# Fitting a helical minibinder to a molybdenum cofactor guanylyltransferase

How does a small protein grip a surface that mixes exposed hydrocarbon with acids, amides and histidines? Covering the nonpolar patches means crowding their polar neighbors, which give up water and need partners in return. That was the problem posed by this site on the molybdenum cofactor guanylyltransferase of Opacimonas viscosa.

The target sequence: MMHITGVVLAGGKSQRMGQNKAYLQRFDQSMLDFTVALLTATGIDRVVINTNQPHPLHYQRIADIHPDCGPLAGIHAAMHTYIGQTDALLCMPIDMPCMQVQWLQNLLNQGKRTRRFVHVANHPLPLFVPCTDSIFMDLTERVTSAQGLGVQQFVQAHGADLITLDVDDAWTNTNTPDQWERALEKISG

The starting binder, with two helices and 63 residues: SEKEEKIFKITLKYAQVSSIIGKFIEEFYEKGLLTEEEFEYFIDQLNKAHELFAKLVKVALAQ

Predicted complex (target, then binder):
Amino acid sequence: MMHITGVVLAGGKSQRMGQNKAYLQRFDQSMLDFTVALLTATGIDRVVINTNQPHPLHYQRIADIHPDCGPLAGIHAAMHTYIGQTDALLCMPIDMPCMQVQWLQNLLNQGKRTRRFVHVANHPLPLFVPCTDSIFMDLTERVTSAQGLGVQQFVQAHGADLITLDVDDAWTNTNTPDQWERALEKISG
Amino acid sequence: SEKEEKIFKITLKYAQVSSIIGKFIEEFYEKGLLTEEEFEYFIDQLNKAHELFAKLVKVALAQ
């Protein structure tokens, strides 16, 4: 049985939104709480928050070891912390208010079966990341050299199972207040 | 599935309650009503409660 660690990618700049995305409200709850609940509801028992912010204090937080390396910085920091304790990561951004547990379970089930990277075609996040020595060494080299820092570029170097979905709304990212409002309108009805 | 939806709804309620408790602990600390050591203790207990809840979810999923 594989052990999987859930990683909420809550770092990065939120200048387009005017505030930290982790504190944006999805109806009556923060996107951080929503995202943690999604990961927890898949049966993942270790969920950690990748952020360089000192808050929120009530979740397990992991700061980037090599800042300014985009999402790979967070994935690397989580893998560095938990390699030898976890077999894979499920890395989830916080800007997907339409995400559903079923789709995260589909990613997990595929990754457990094949032990390969898994993501939806054209959406490099959420990402199932195997925690092997070779993947960790490659990831470490990228963040220490600041070279090859694209998530798709990293995934392509190792190969991935691609899932094709006919459900665009679940994978909607929100980067601006207008995109956020449109996403909330879609899930409200 | 219907089972997965039920589990998610319960999990979301837990996350809301846990977050509210966490914010109360933070407020006590910010107002100088807890030492740093006391604050860390209560945050650690909240994290342990989350680990216990995640085990409950695993049991429910295995049905």
């Amino acid at each position: 049985m594989m052990h999987i660690t859930g990683v909420v990618l809550a770092g990065g700049k939120s200048q387009r939104m005017g505030q930290n995305k982790a504190y944006l409200q999805r109806f009556d709850q923060s996107m951080l709480d929503f995202t943690v609940a999604l990961l927890t509801a898949t049966g993942i028992d270790r969920v950690v928050i990748n952020t360089n912010q000192p808050h929120p204090l009530h979740y397990q937080r992991i700061a980037d070891i090599h800042p300014d390396c985009g999402p790979l910085a967070g994935i690397h920091a989580a893998m560095h912390t938990y390699i030898g304790q976890t077999d894979a990561l499920l890395c989830m951004p916080i800007d997907m208010p339409c995400m559903q547990v079923q789709w995260l379970q589909n990613l997990l089930n595929q990754g457990k079966r094949t032990r390969r990277f898994v993501h939806v075609a054209n959406h490099p996040l959420p990402l199932f990341v195997p925690c092997t020595d070779s993947i960790f060494m490659d990831l470490t080299e990228r963040v220490t050299s600041a070279q090859g820092l694209g998530v798709q570029q990293f995934v392509q170097a190792h190969g991935a199972d691609l899932i094709t979905l006919d459900v665009d709304d679940a994978w909607t990212n929100t980067n601006t207040p207008d995109q956020w409002e449109r996403a909330l309108e879609k899930i409200s009805g | 599935s219907e089972k997965e939806e039920k589990i998610f709804k319960i999990t979301l309620k837990y996350a809301q309650v846990s977050s509210i408790i966490g914010k109360f602990i933070e407020e006590f600390y910010e107002k100088g009503l807890l030492t740093e050591e006391e604050f860390e203790y209560f945050i650690d207990q909240l994290n342990k409660a989350h680990e216990l809840f995640a085990k409950l979810v695993k049991v429910a999923l295995a049905q």

Nothing here was measured; every structure and outcome is a computed prediction. Each mutant was made from the best design so far, the incumbent, and compared with it. Replacements always refer to the binder.

## The rim and the polar flank

The first mutant, L61K, left predicted binding unchanged. Near the end of helix 2, leucine had rested on target T42. Lysine kept that contact, leaned on target A41 and hydrogen-bonded to the A41 backbone and Q105. Such exposed bonds compete with water, which may explain why they bought nothing.

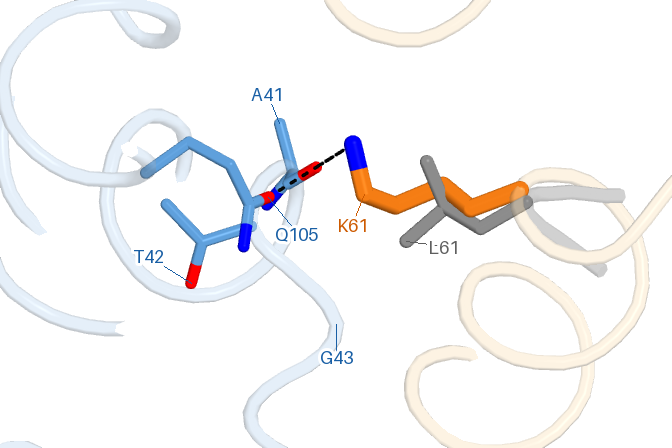
L61K beside target A41, T42 and Q105, with the old side chain gray, the new one orange and target residues blue. Dashes in these pictures mark polar contacts in a single prediction; the text goes by what most predictions agree on, which may be fewer bonds.

Q16S with S19T, both in helix 1, ranked about level with the incumbent. Glutamine 16 had only grazed target D28 and Q29, whereas serine hydrogen-bonded to Q29. Threonine 19 kept the serine's bond to target D33 and both touched and bonded to H58. Despite these additions, the starting design stayed.

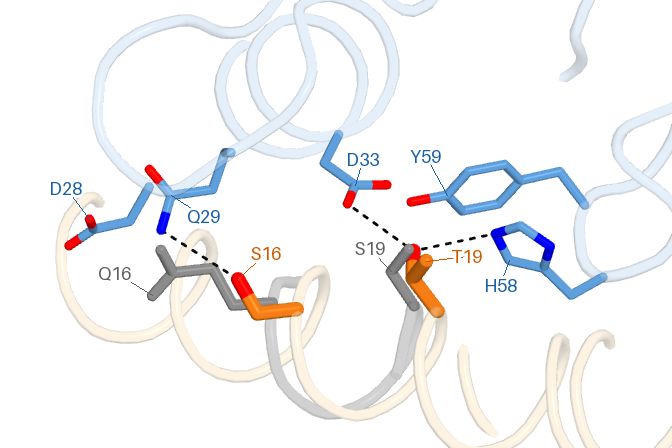
Q16S and S19T near target D28, Q29, D33 and H58.

At the binder's N-terminus, S1H with E4S also made no real difference to the ranking. Histidine turned a glancing contact with target Q102 into a hydrogen bond, while position 4 went from brushing target Q105 to brushing V101. Binder L12, meanwhile, lost target F34.

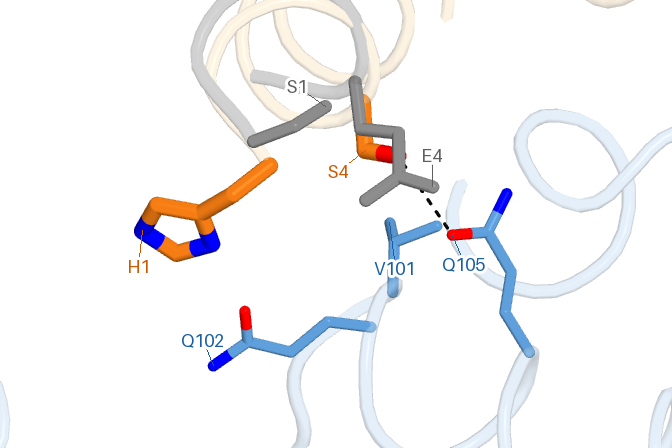
S1H and E4S near target V101, Q102 and Q105.

## The hydrophobic patch and the histidine loop

F8A with L12H was predicted to diminish binding sharply. Binder F8 had nestled among target F34, A37, L38, A41 and V101, with L12 alongside on Q29 and F34. The mutant could not be placed reliably. Removing the ring and making its neighbor polar plausibly dismantled a hydrophobic anchor, though the two effects cannot be separated.

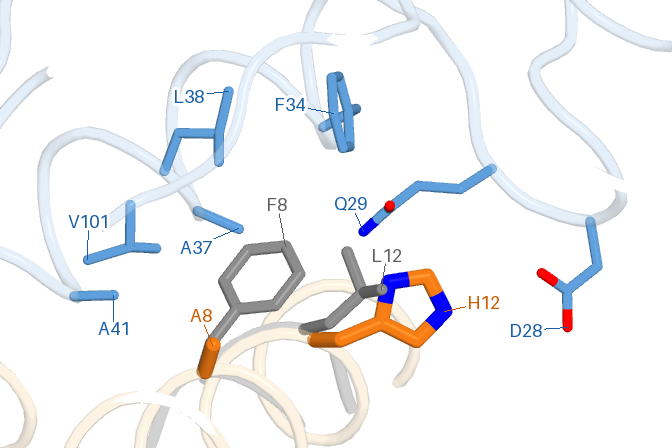
F8A and L12H at the target patch around F34, A37, L38 and V101.

S19T with N47L ranked far higher and became the incumbent. Threonine again engaged target D33 and H58. On helix 2, asparagine 47 had skimmed target H58, Y59 and Q60; leucine settled against H58 and Y59, whose rings offer good surfaces for a nonpolar side chain. Since S19T had brought no gain alongside Q16S, leucine is an attractive explanation, but it was never tested alone.

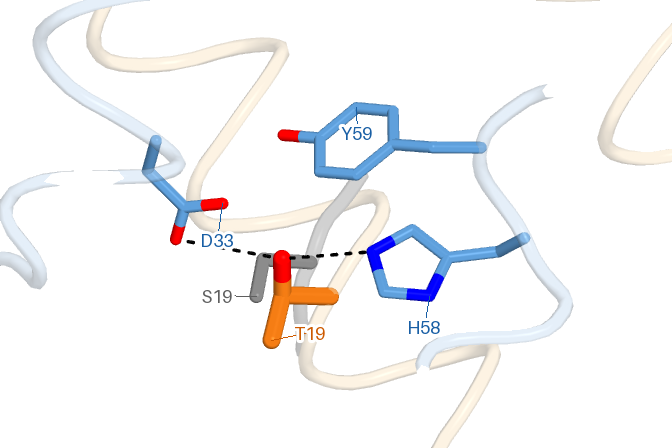
S19T with target D33, H58 and Y59.

## Facing the target helix

With F8Y and V57L, predicted binding was greatly reduced. The original side chains had occupied the target's hydrophobic patch and touched its T40, respectively, but the mutant yielded no dependable model. A hydroxyl could be costly to bury in that patch, or the larger leucine could crowd the target helix.

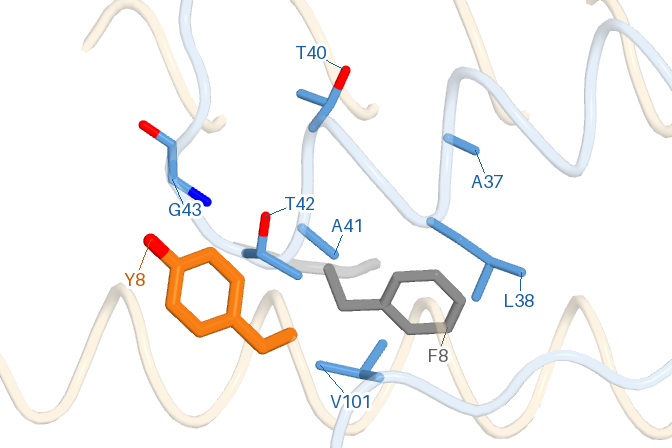
F8Y near target A37, L38, A41 and V101.

T11S ranked better and was carried forward. Threonine had contacted target A37, T40 and A41 and hydrogen-bonded to the A37 backbone. Serine kept only a contact with A37, while binder I7 now reached target A41. Shedding a methyl group may have let the helices sit together more comfortably, even with a hydrogen bond gone.

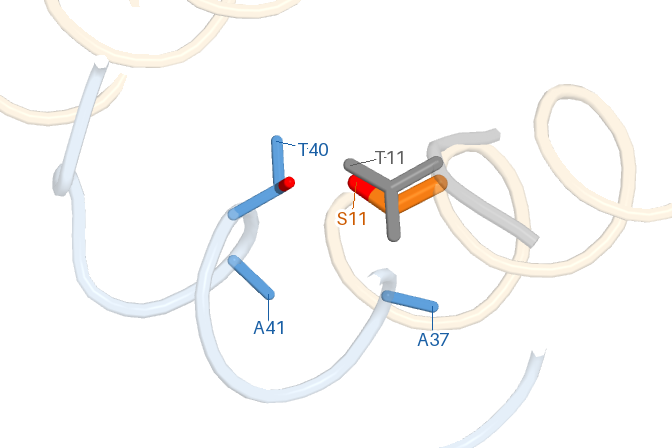
T11S facing target A37, T40 and A41.

I43L with A54E, both in helix 2, ranked far worse. Isoleucine had lain against target L57 and alanine against target D45. No trustworthy pose emerged, so any explanation is tentative: glutamate would bring negative charge beside an aspartate, and leucine's different branching might fit poorly.

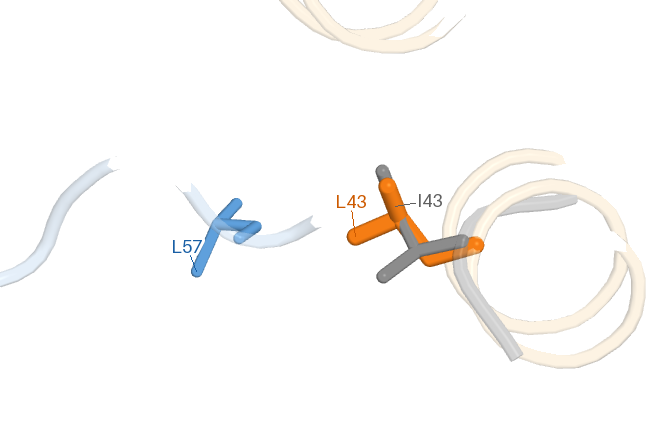
I43L beside target L57, with the mutant laid onto the earlier design's pose.

A15Y left predicted binding essentially unchanged. Alanine, in helix 1, had touched only target D33; tyrosine spread over D33, V36, A37, T40 and Y59 and hydrogen-bonded to T40. Other contacts formed too, but binder F8 lost target A41, E26 lost its bond to target H55, and L61 left target T42. Those losses may have offset the broader coverage, and the incumbent stood.

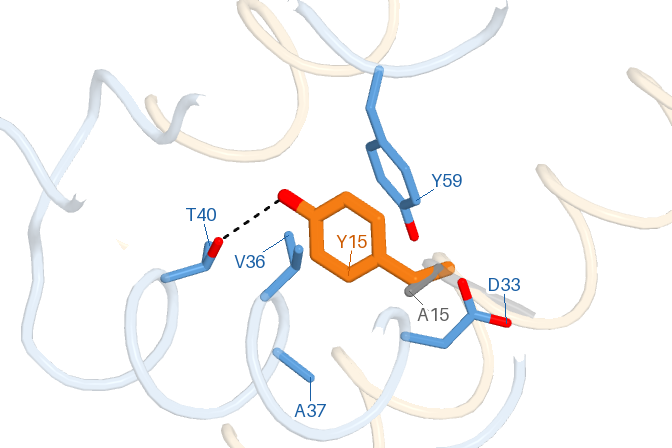
A15Y among target D33, V36, A37, T40 and Y59.

## The flanking contacts and beyond

I7N with I43T was predicted to diminish binding heavily. Asparagine 7 scarcely reached target A41, where isoleucine had made firm contact, and threonine 43 still met target L57. Binder T19 lost its hold on target Q29. Both replacements swapped hydrocarbon for polar groups beside nonpolar target residues, a likely cost that new contacts elsewhere did not repay.

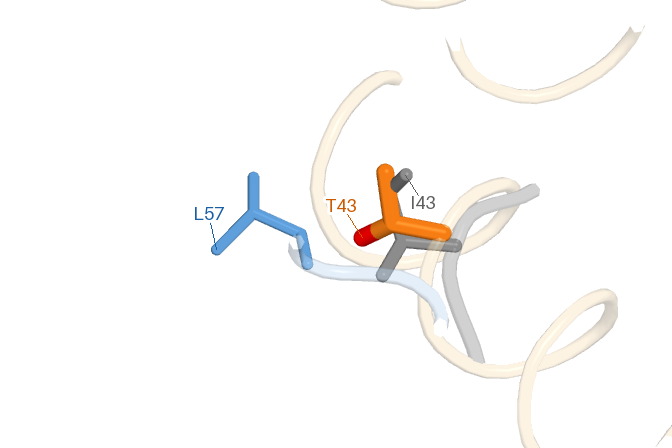
I43T beside target L57.

Q16V with T19Q ranked much lower. Position 16 lost its faint contacts with target D33 and I187. Threonine 19 had hydrogen-bonded to target Q29, D33 and H58; glutamine kept the D33 bond and still touched H58, but lost the other bonds. A short hydroxyl side chain may suit this polar cluster better, though valine, a poor helix former, could share the blame.

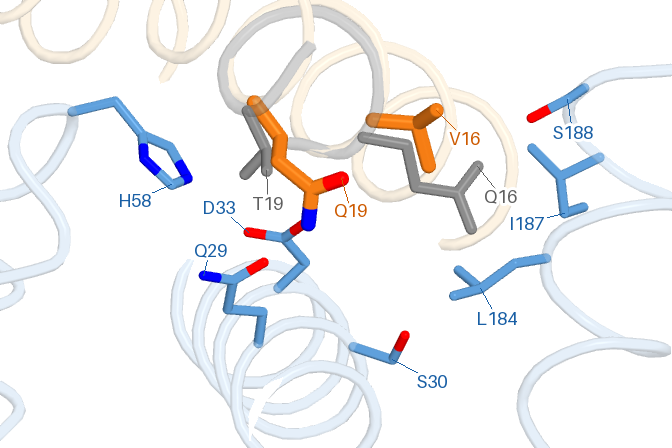
Q16V and T19Q near target Q29, D33, H58 and I187.

E36K ranked lower, although neither side chain at this helix 2 position contacted the target consistently. Binder E26 lost target H55 and L57, while V57 and K58 gained target A41 and G43. The charge reversal may have acted indirectly; the contacts offer no clear explanation.

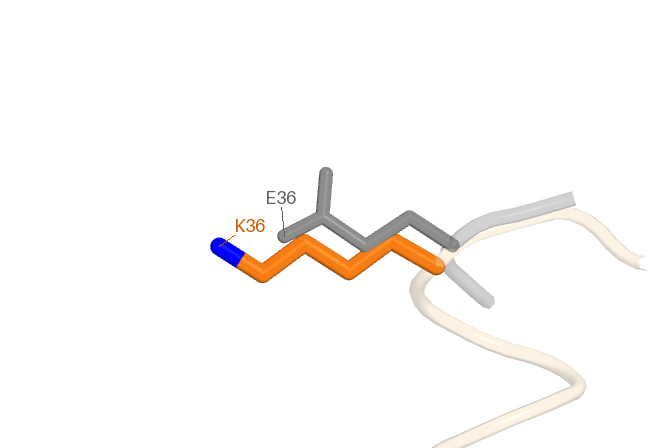
E36K, with no target residue close enough to be drawn.

## Along helix 1

For I7L with S11E, predicted binding was severely reduced. Isoleucine and serine had rested on target A41 and A37, and the mutant found no convincing placement. A long, charged glutamate seems ill suited to a spot facing alanine at close range, although the reshaped side chain at position 7 may also have mattered.

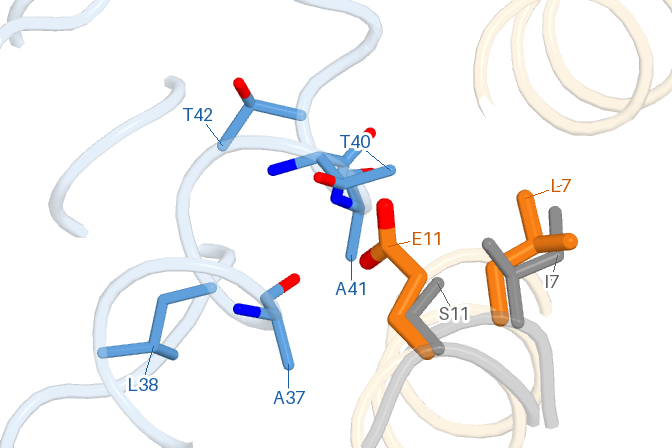
I7L and S11E near target A37, T40 and A41, with the mutant laid onto the earlier design's pose.

S11Y with E26W also ranked far lower. Tyrosine added target T40 to the A37 contact. Tryptophan lay against target H55, giving up glutamate's hydrogen bond there and its contact with L57. Binder F8, F39 and F53 lost target A41, L57 and T40, respectively, suggesting that the added bulk pushed the surfaces apart.

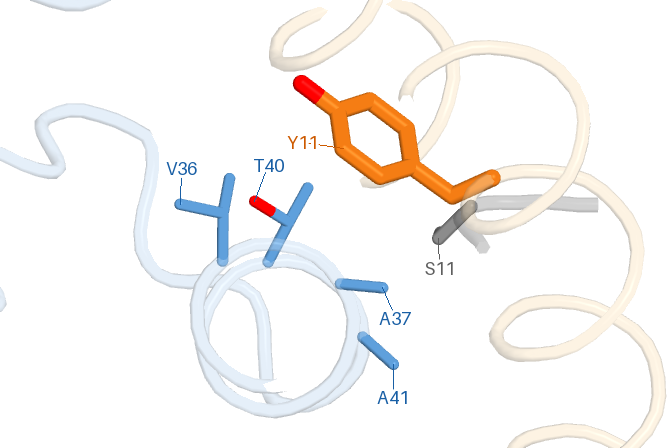
S11Y facing target V36, A37, T40 and A41.

F8L, on its own, was predicted to diminish binding greatly. Leucine retained target A37, L38, A41 and V101 but no longer reached F34. Binder L12 gained target Q29 as T19 lost it. Hydrophobicity alone was evidently insufficient: this patch seems to favor the reach and flat shape of a phenyl ring.

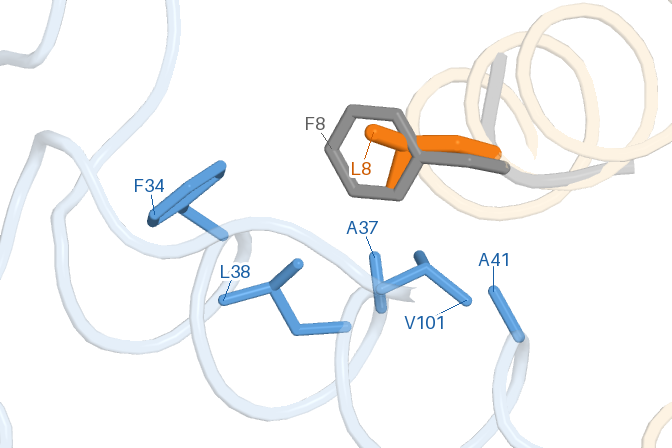
F8L among target F34, A37, L38, A41 and V101.

A15V with F53V ranked far worse. Valine 15 added target A37 to the D33 contact, but valine 53 hardly reached target T40, which phenylalanine had covered. Hydrogen bonds from binder T19 to target Q29 and binder E26 to target H55 also disappeared. The lost ring or valine's weak helix preference could be responsible.

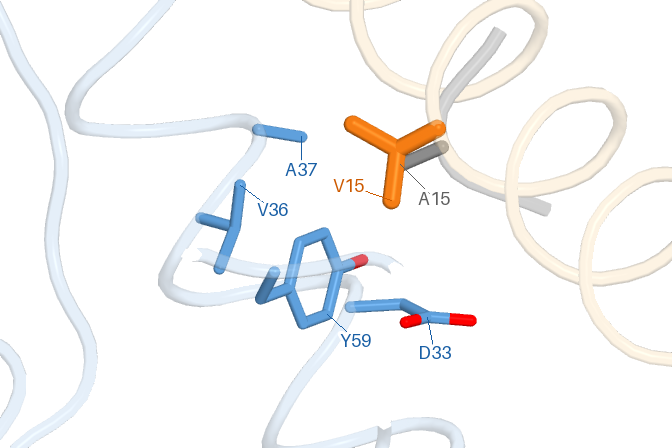
A15V near target D33, V36, A37 and Y59.

E4L with A15Y improved predicted binding, and this mutant became the incumbent. Glutamate 4 had made no lasting contact, whereas leucine lay across target V101, Q102 and Q105. Tyrosine repeated its broad coverage and its bond to target T40, and the binder's S1 backbone bonded to target Q102. Because A15Y alone had been neutral on the same incumbent, the gain probably came from leucine extending the nonpolar contact, by itself or together with tyrosine.

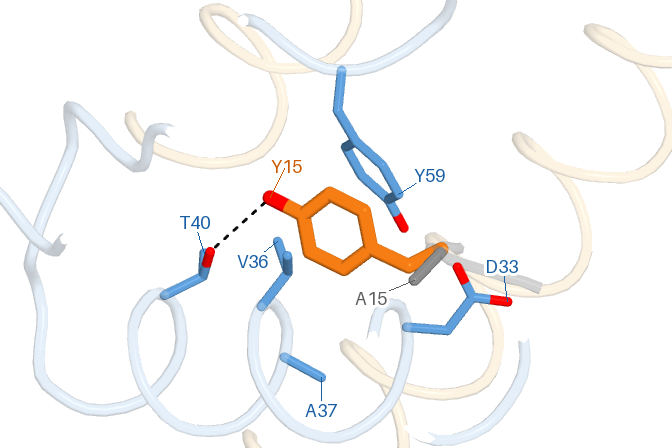
A15Y against target D33, V36, A37, T40 and Y59.

## The side of helix 2

L52A left the ranking about where it was. Neither leucine nor alanine engaged the target steadily, consistent with a position outside the interface, and the incumbent was kept.

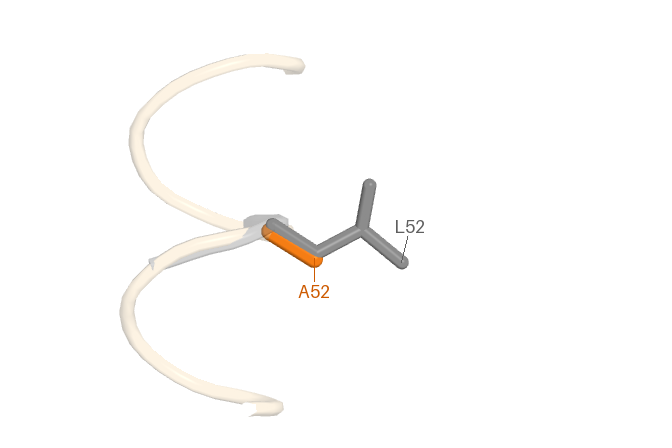
L52A, with no target residue near enough to be shown.

## What this surface asks of a binder

The best design carried E4L, T11S, A15Y, S19T and N47L. It ranked far above the start, with a confidently predicted interface.

Its sequence: SEKLEKIFKISLKYYQVSTIIGKFIEEFYEKGLLTEEEFEYFIDQLLKAHELFAKLVKVALAQ

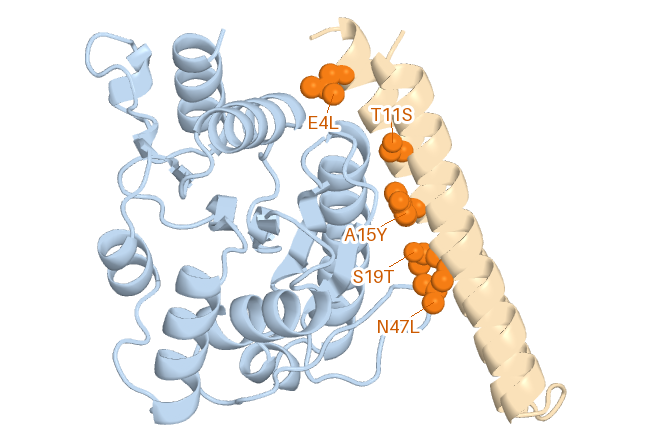
The whole final complex, with the target pale blue, the binder pale orange and side chains that differ from the start as orange spheres.

The predictions favored phenylalanine at binder position 8, against target F34, A37, L38 and V101, with nonpolar L4, I7 and L12 around it. At position 11, facing target A37, they preferred a small serine. Tyrosine fitted at position 15, though it gave no advantage alone.

At the target's loop, the favored arrangement had binder T19 hydrogen-bonding to D33 and H58, binder L47 covering H58 and Y59, and binder F39 and I43 against L57. Binder F53 and V57 covered target T40, and binder K58 formed a salt bridge with target D45. Support for these individual side chains was weaker, since they were changed only in pairs or not at all.

The clearest things to avoid, by prediction, were leucine at binder position 8 and lysine at 36. Paired replacements also argued against bulk or charge at 11, polar groups at 7, 12 and 43, a smaller side chain at 53, and an acid facing target D45. Extra hydrogen bonds at the rim brought no predicted gain; the models favored close nonpolar coverage, with side chains sized to the space available.